# Designing a nanobody against a DeoR-type helix-turn-helix protein

The target is an HTH deoR-type domain-containing protein from Bacillota.

Target sequence: MRLLDLIFYLLKCSSKVTIKELAKTFNVSTKTIQRDLDKLSILGIPIIIYRGKDGGVEIDKNYIIAKQVLKQSDYCALITSLYIGEHLSESIHEASLIDKFRLMDPNKCSDIINHLQKRLIIDLPYPNFDLESELCQIINQALDNRAFIKLKINHEMIEVLPISYVLKPEGLCLYCYTGEYLLIQLAHICEANLSSKICTDIIIDYNDNKEKIKFI

Starting nanobody, numbered sequentially along the chain: QVQLVESGGGLVQAGGSLKVSCAASGRSVSELNVAWFRQAPGKEREFVSGIKPSGLLEYADSVKGRFTISRDNTKNTVSLQMDSLKPEDTAVYYCAAVPEHPNDLDRPEDYDYWGQGTQVTVSS

Computed backbone of the complex, before any changes:
Amino acid sequence: MRLLDLIFYLLKCSSKVTIKELAKTFNVSTKTIQRDLDKLSILGIPIIIYRGKDGGVEIDKNYIIAKQVLKQSDYCALITSLYIGEHLSESIHEASLIDKFRLMDPNKCSDIINHLQKRLIIDLPYPNFDLESELCQIINQALDNRAFIKLKINHEMIEVLPISYVLKPEGLCLYCYTGEYLLIQLAHICEANLSSKICTDIIIDYNDNKEKIKFI
Amino acid sequence: QVQLVESGGGLVQAGGSLKVSCAASGRSVSELNVAWFRQAPGKEREFVSGIKPSGLLEYADSVKGRFTISRDNTKNTVSLQMDSLKPEDTAVYYCAAVPEHPNDLDRPEDYDYWGQGTQVTVSS
């Protein structure tokens, strides 16, 4: 228990902490802290001790707590999530995070990735969405300010209060209010402009209302 | 019986880089506390960096961010990569080793085995 608490304590610290400070924090001797740091190092946690006036203990700043804490099923879940995410978002795909994981732990990651590529095909009708697109930037501003937006859909303009994004099999949608609740596919929106109109009505969240929404 | 042989010293310009290596024989470096000490003319021997069997690393604060210690169990060596070298880094660099030790790496008196040293000179 103390070893795990020590790892999280060192990861949370923004600056170096001395062995004496650690001993006080955990109510043990400095020799006990030194032995604990040795045990953490045996477990693969990259502990560094600096000697001198401004010395202290830190975990290597490039350390990610994945290799020694995560079991195989956790790796499978992470890689599967990234695999799906790369097919949903161009920004996630461009980050190449699966490739970085493959380099860090080739044996575990390569087996998982190869298995997924053979068995799981992601074929979504709107395979790419980007919450940082020009359209989404306008919607995000309205969401932040609880402001109405005017949407152009099929040559018609509607004025709606955006409430949340909803990801459905049809693609990315916008849950909106205009006296009634609407679910609008982003792919159908041609234009969006901010409105000065402010909503005074009580708004029902998507999860509390999803059986009653008009889908367009 | 452990023998230590340093190599890789030399002359380098300020801001430059140099790598010194310590080859051990008689025992595996994975079983030893191994440290680098240095001694400049007219000064006492001072700790630079060390590595424990556990993999725990220690550095003098004066070399933080510039020096990197590493261990290669296949070649049975411990190396010190020295970047951003300064004239004050000029010294004879000694490799030292001792079988398993529960305490800090920075005390020269705790080490049983020493190499002959390798000269590192940093010109301004």

All structures and binding outcomes here are computed predictions, not measurements.

## Around the CDR2 strand

The model suggests that Leu57Phe + Tyr59Ile leaves affinity far lower than in the starting design, our first baseline. The binder's Leu57 and Tyr59 normally form backbone hydrogen bonds along the target's Ile47, Ile49 and Arg51, with the tyrosine resting on Ile48 and Tyr50. The variant has no reliable pose, perhaps because the new shapes disturb this strand pairing.

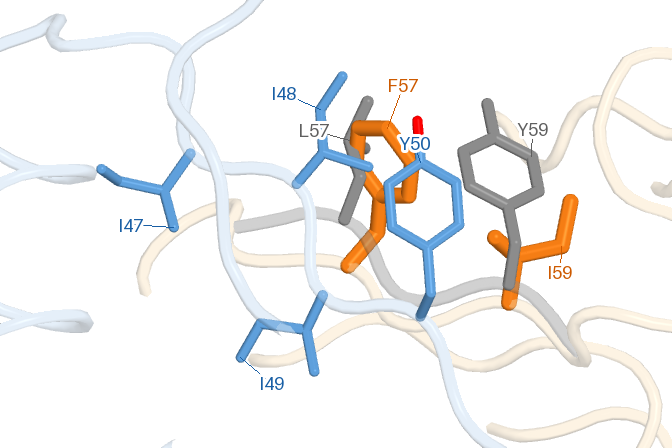
Leu57Phe + Tyr59Ile beside target Ile47 to Tyr50, with old side chains gray, new ones orange and target residues blue. Throughout, dashed lines are the polar contacts of just the one model drawn; the text counts only contacts that most of the models share.

Ser54Thr + Leu57Val is predicted to make a weaker binder. Thr54 keeps serine's contact with target Ile42 and adds Asp38. Val57 packs against target Ile48 but loses the backbone bond to Ile47, which may cost more than the added packing returns.

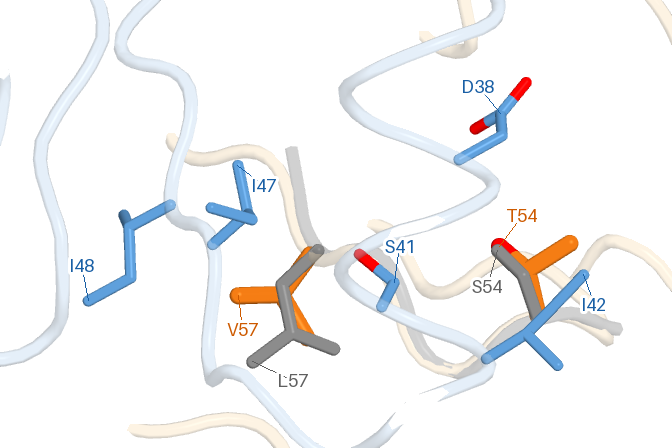
Ser54Thr + Leu57Val near target Asp38, Ser41, Ile42, Ile47 and Ile48.

The computed effect of Gly55Ala + Asp104Gln + Asp106Lys is a large reduction in binding. The binder's Gly55 only grazes target Ser41, while Asp104 forms a salt bridge with target Arg51 and Asp106 lies nearby. No dependable pose remains. Removing both acids and adding a lysine near that arginine is one plausible cause.

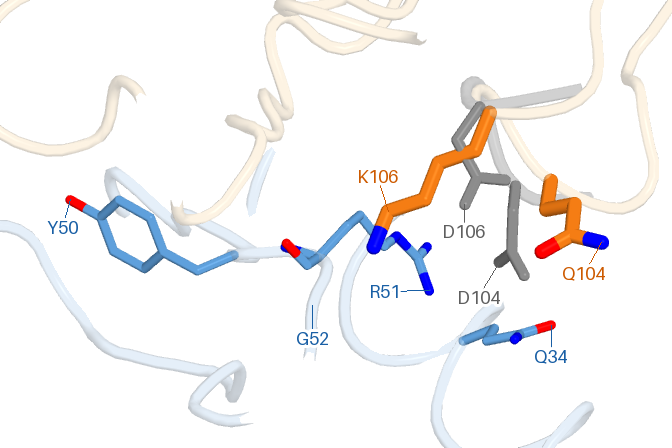
Asp104Gln + Asp106Lys, overlaid on the baseline pose, near target Gln34, Tyr50 and Arg51.

Modelling suggests that Gly55Phe + Leu57Phe lowers affinity. Large rings replace the glycine beside target Ser41 and the leucine paired with the target's strand. Crowding is possible, but the pose is too uncertain to show it.

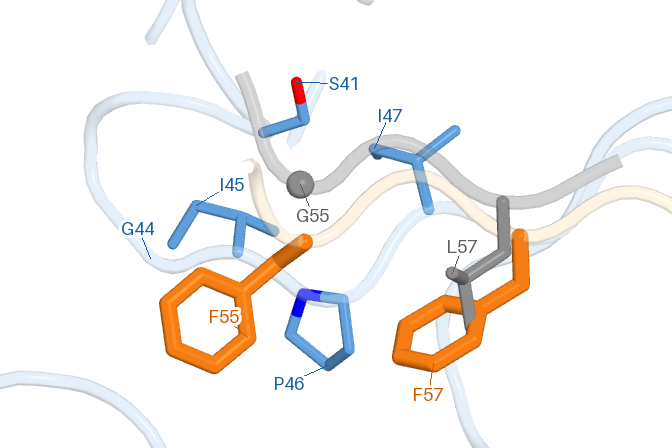
Gly55Phe + Leu57Phe near target Ser41, Ile45, Pro46 and Ile47.

## CDR3 and the target's helix

Glu100Asp + Asn103Tyr + Asp104Gly gives a stronger predicted binder and becomes the baseline. Where asparagine only brushed target Gln34, Tyr103 lies against Lys31, and the binder's framework Phe47 now meets target Arg51. This packing may outweigh two apparent costs: Gly104 gives up the Arg51 salt bridge and a hydrogen bond to Gln34, and Asp100 sits near the like-charged target Asp38.

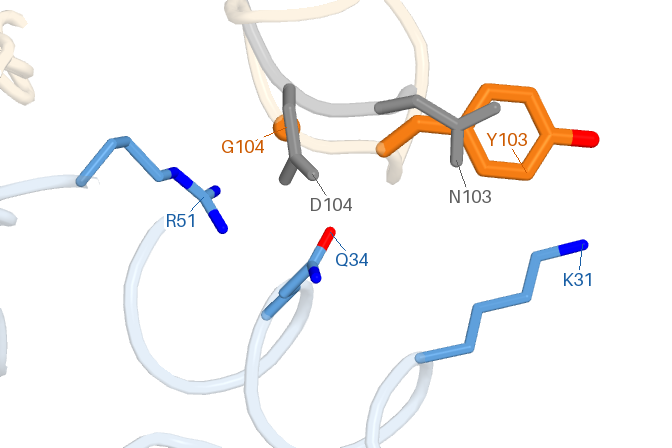
Asn103Tyr + Asp104Gly near target Lys31, Gln34 and Arg51.

Against this new baseline, the predicted effect of Leu56Tyr + Pro102Lys is a large reduction, with no settled pose. The binder's Leu56 nestles among target Leu37, Ile47 and Ile49, a hydrophobic patch that may not accommodate tyrosine. Lys102 also brings positive charge to a position bordering target Arg35.

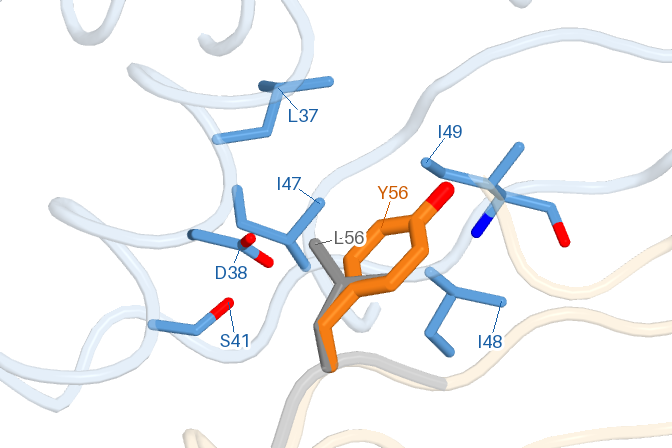
Leu56Tyr, overlaid on the baseline pose, near target Leu37, Ile47 and Ile49.

## The hydrophobic contacts of CDR2

The model puts affinity far lower with Leu56Pro + Tyr59Arg and cannot place the binder confidently. Proline restricts the backbone and lacks leucine's reach into the target's hydrophobic patch. Arginine replaces the ring on target Ile48 and Tyr50 with a positive charge near Arg51. Either could be responsible.

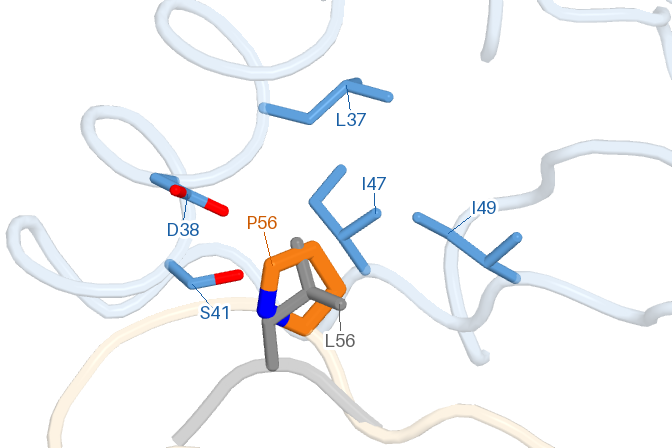
Leu56Pro near target Leu37, Ile47 and Ile49.

Tyr59Ser + Asp106Asn leaves a weaker binder in the prediction. Ser59 retains the backbone bonds and the contact with target Tyr50 but no longer reaches Ile48. Asn106 still touches target Arg51, though without a complementary charge. Preserving the strand pairing appears not to be enough.

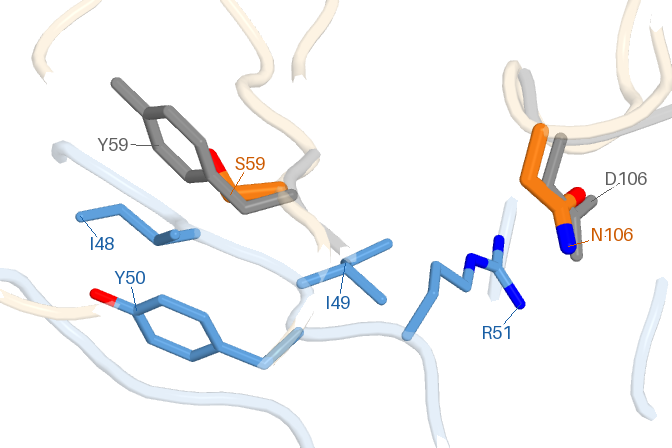
Tyr59Ser + Asp106Asn beside target Ile48 to Arg51.

The modelled effect of Ser54Gly + Leu57Met + Tyr103Thr is a reduction in binding. Met57 reproduces leucine's contacts, so suspicion falls on the shortened side chains. Gly54 loses most of its contact with target Ser41 and Ile42, and Thr103 gives up Lys31, only skimming Gln34.

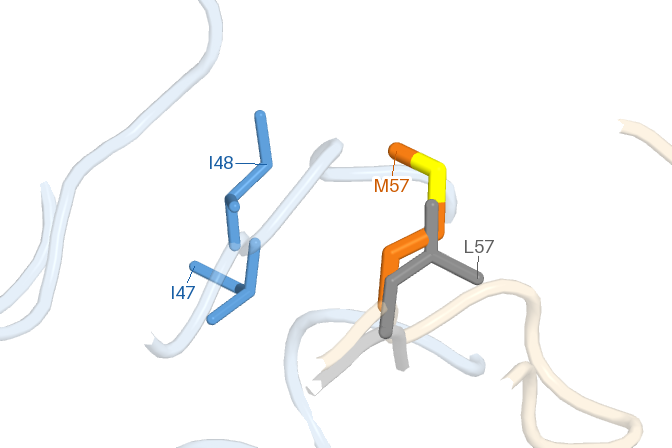
Leu57Met beside target Ile47 and Ile48.

## The middle of CDR3

The model suggests that Pro102Thr + Tyr103Arg + Asp106Asn leaves affinity far lower. The binder loses its ring against target Lys31 and an acid beside Arg51, and no clear pose emerges. Arg103 would face a helix already bearing Lys31 and Arg35, so repulsion is a reasonable guess.

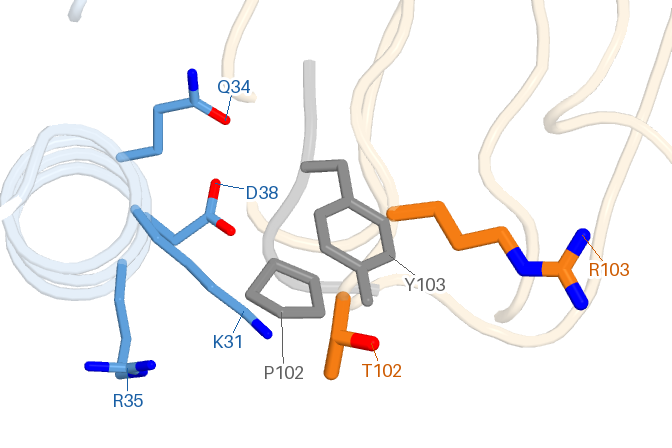
Pro102Thr + Tyr103Arg, overlaid on the baseline pose, near target Lys31, Gln34, Arg35 and Asp38.

Pro102Val alone makes a stronger predicted binder and is carried forward. Proline only brushed target Gln34 and Arg35, and valine does little more than brush Asp38. However, the binder's Tyr103 now also packs against target Gln34 and hydrogen-bonds to Arg35, while its Asp100 is no longer close to target Asp38. Replacing the rigid proline probably lets the loop settle more favorably.

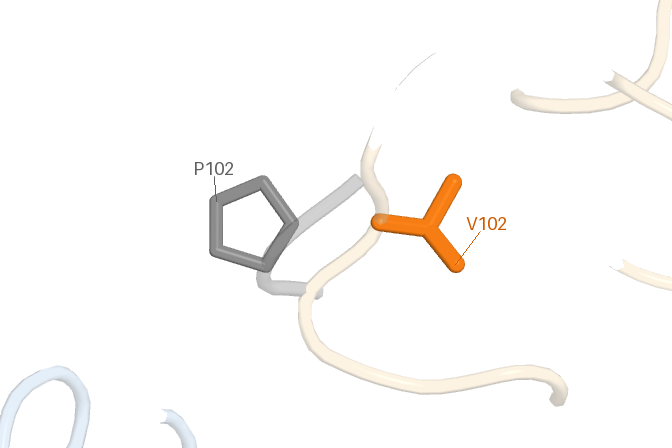
Pro102Val, with the previous binder overlaid on the new pose and no target residue close enough to draw.

## Where both loops meet the target

The predicted effect of Leu56Pro + Glu58Gly + Tyr103His is a large reduction, and the binder has no trustworthy pose. The substitutions remove the leucine in the hydrophobic patch, the binder's Glu58 salt bridge to target Arg51, and the tyrosine bonded to target Arg35. Their separate costs cannot be told apart.

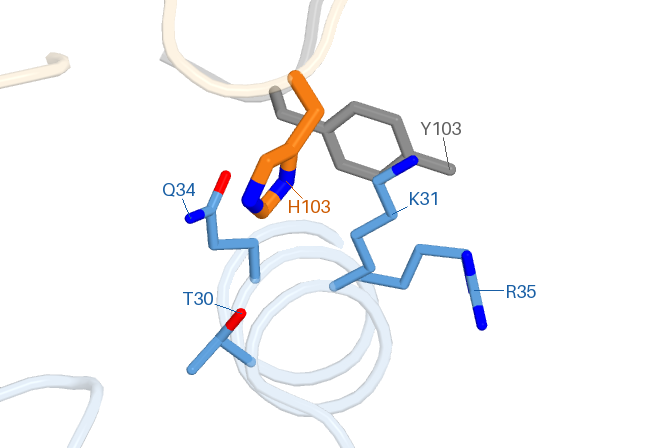
Tyr103His, overlaid on the baseline pose, near target Lys31, Gln34 and Arg35.

Modelling suggests that Glu58Tyr + Tyr59Phe + Leu105Gln leaves affinity far lower. Phe59 keeps tyrosine's contacts, and Gln105 loses only a glancing touch on target Arg51. Tyr58 packs against target Ile49 and Arg51 but cannot form the salt bridge, a plausible source of the drop. The binder's Leu56 also slips off target Leu37, although its Ser54 gains hydrogen bonds.

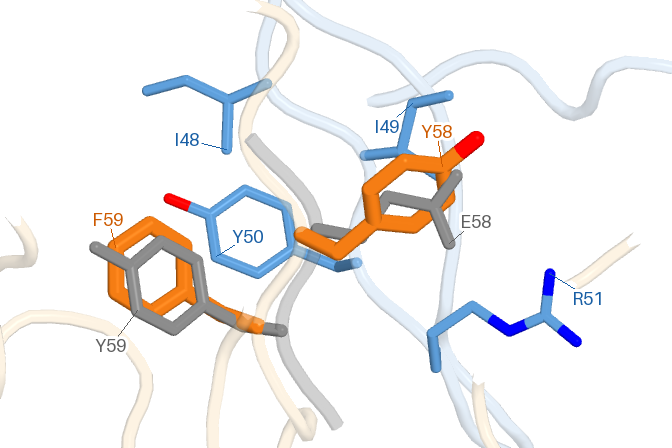
Glu58Tyr + Tyr59Phe beside target Ile48 to Arg51.

Leu57Tyr + Gly104Lys is predicted to leave a much weaker binder. As with the earlier rings at binder position 57, no convincing pose forms. Yet lysine also introduces a positive charge where glycine lay beside target Arg51, so the ring may not be the cause.

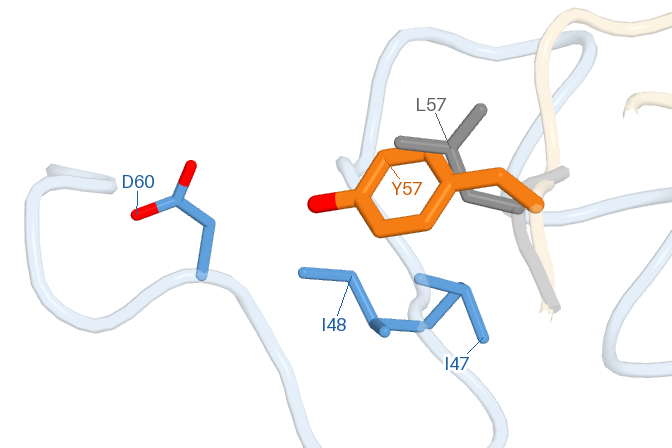
Leu57Tyr, overlaid on the baseline pose, near target Ile47, Ile48 and Asp60.

The computed effect of Ser54Leu + Tyr59Phe + Tyr103Leu is a large reduction. Leu54 still touches target Ile42, Phe59 keeps its strand contacts, and Leu103 still covers target Lys31 and Gln34. The visible loss is the hydrogen bond to target Arg35, which leucine cannot make, though that hardly explains so large a drop.

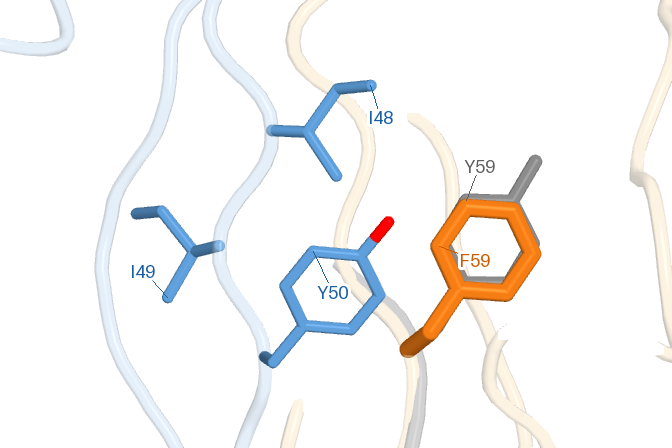
Tyr59Phe beside target Ile48, Ile49 and Tyr50.

## Along the CDR3 loop

The model suggests that Val98Thr leaves affinity about where it was, so the baseline stands. These side chains are similar in shape, and neither makes steady contact with the target.

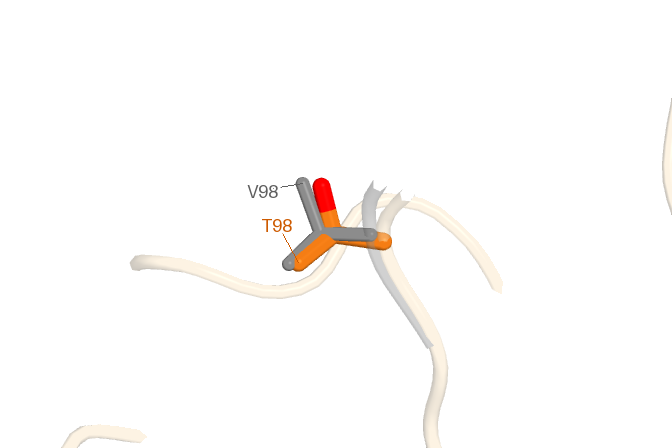
Val98Thr, with no target residue close enough to draw.

His101Tyr + Gly104Asp gives a stronger predicted binder and is kept. Histidine scarcely reached target Asp38, whereas Tyr101 packs against it and forms a hydrogen bond. Asp104 restores the salt bridge to target Arg51 and the hydrogen bond to Gln34, suggesting that the earlier gain came despite losing this acid. The binder's Lys64 also gains a salt bridge to target Glu58. Both substitutions look useful, but neither is tested alone.

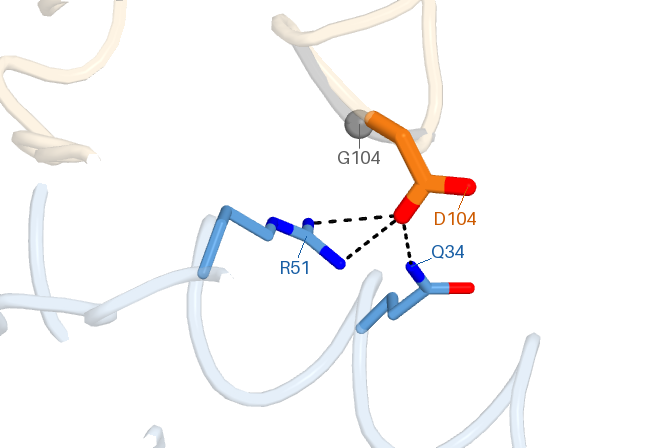
Gly104Asp beside target Gln34 and Arg51.

## What the target wants from a binder

This last design is the best overall, with a confidently modelled interface and predicted binding far better than at the start. Its net changes are Glu100Asp + His101Tyr + Pro102Val + Asn103Tyr.

Final sequence: QVQLVESGGGLVQAGGSLKVSCAASGRSVSELNVAWFRQAPGKEREFVSGIKPSGLLEYADSVKGRFTISRDNTKNTVSLQMDSLKPEDTAVYYCAAVPDYVYDLDRPEDYDYWGQGTQVTVSS

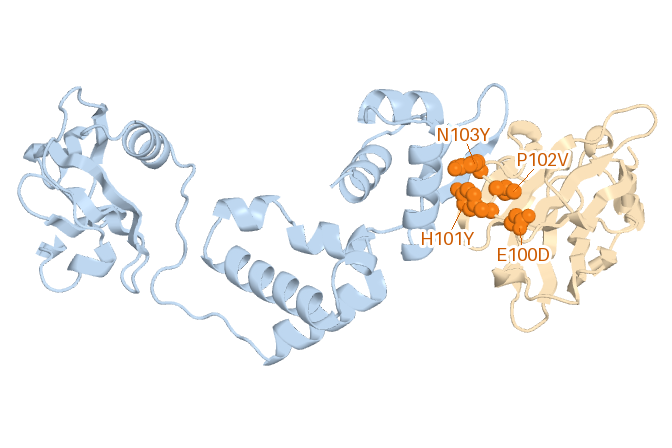
The final complex, with the target pale blue, the binder pale orange and side chains that differ from the start as orange spheres.

The predictions favor keeping CDR2 as it began. Binder Leu56 supplies an aliphatic side chain for target Leu37, Ile47 and Ile49. Leu57 and Tyr59 pair with the target's strand, with the ring covering Ile48 and Tyr50. Binder Lys52 offers a positive charge to target Asp38, and the small, polar Ser54 fits beside Ile42.

Around target Arg51, the predictions favor acids at binder positions 58, 104 and 106. Along the target's helix, they favor tyrosines that both pack and hydrogen-bond, with Tyr101 at Asp38 and Tyr103 across Lys31, Gln34 and Arg35. Valine in place of proline between them is the only gain traced to a single substitution.

The predictions disfavor designs with proline or tyrosine at binder position 56, rings at 57, replacements for Tyr59, or positive charges in CDR3 facing the target's basic residues. These warnings come from combined substitutions, so each is provisional.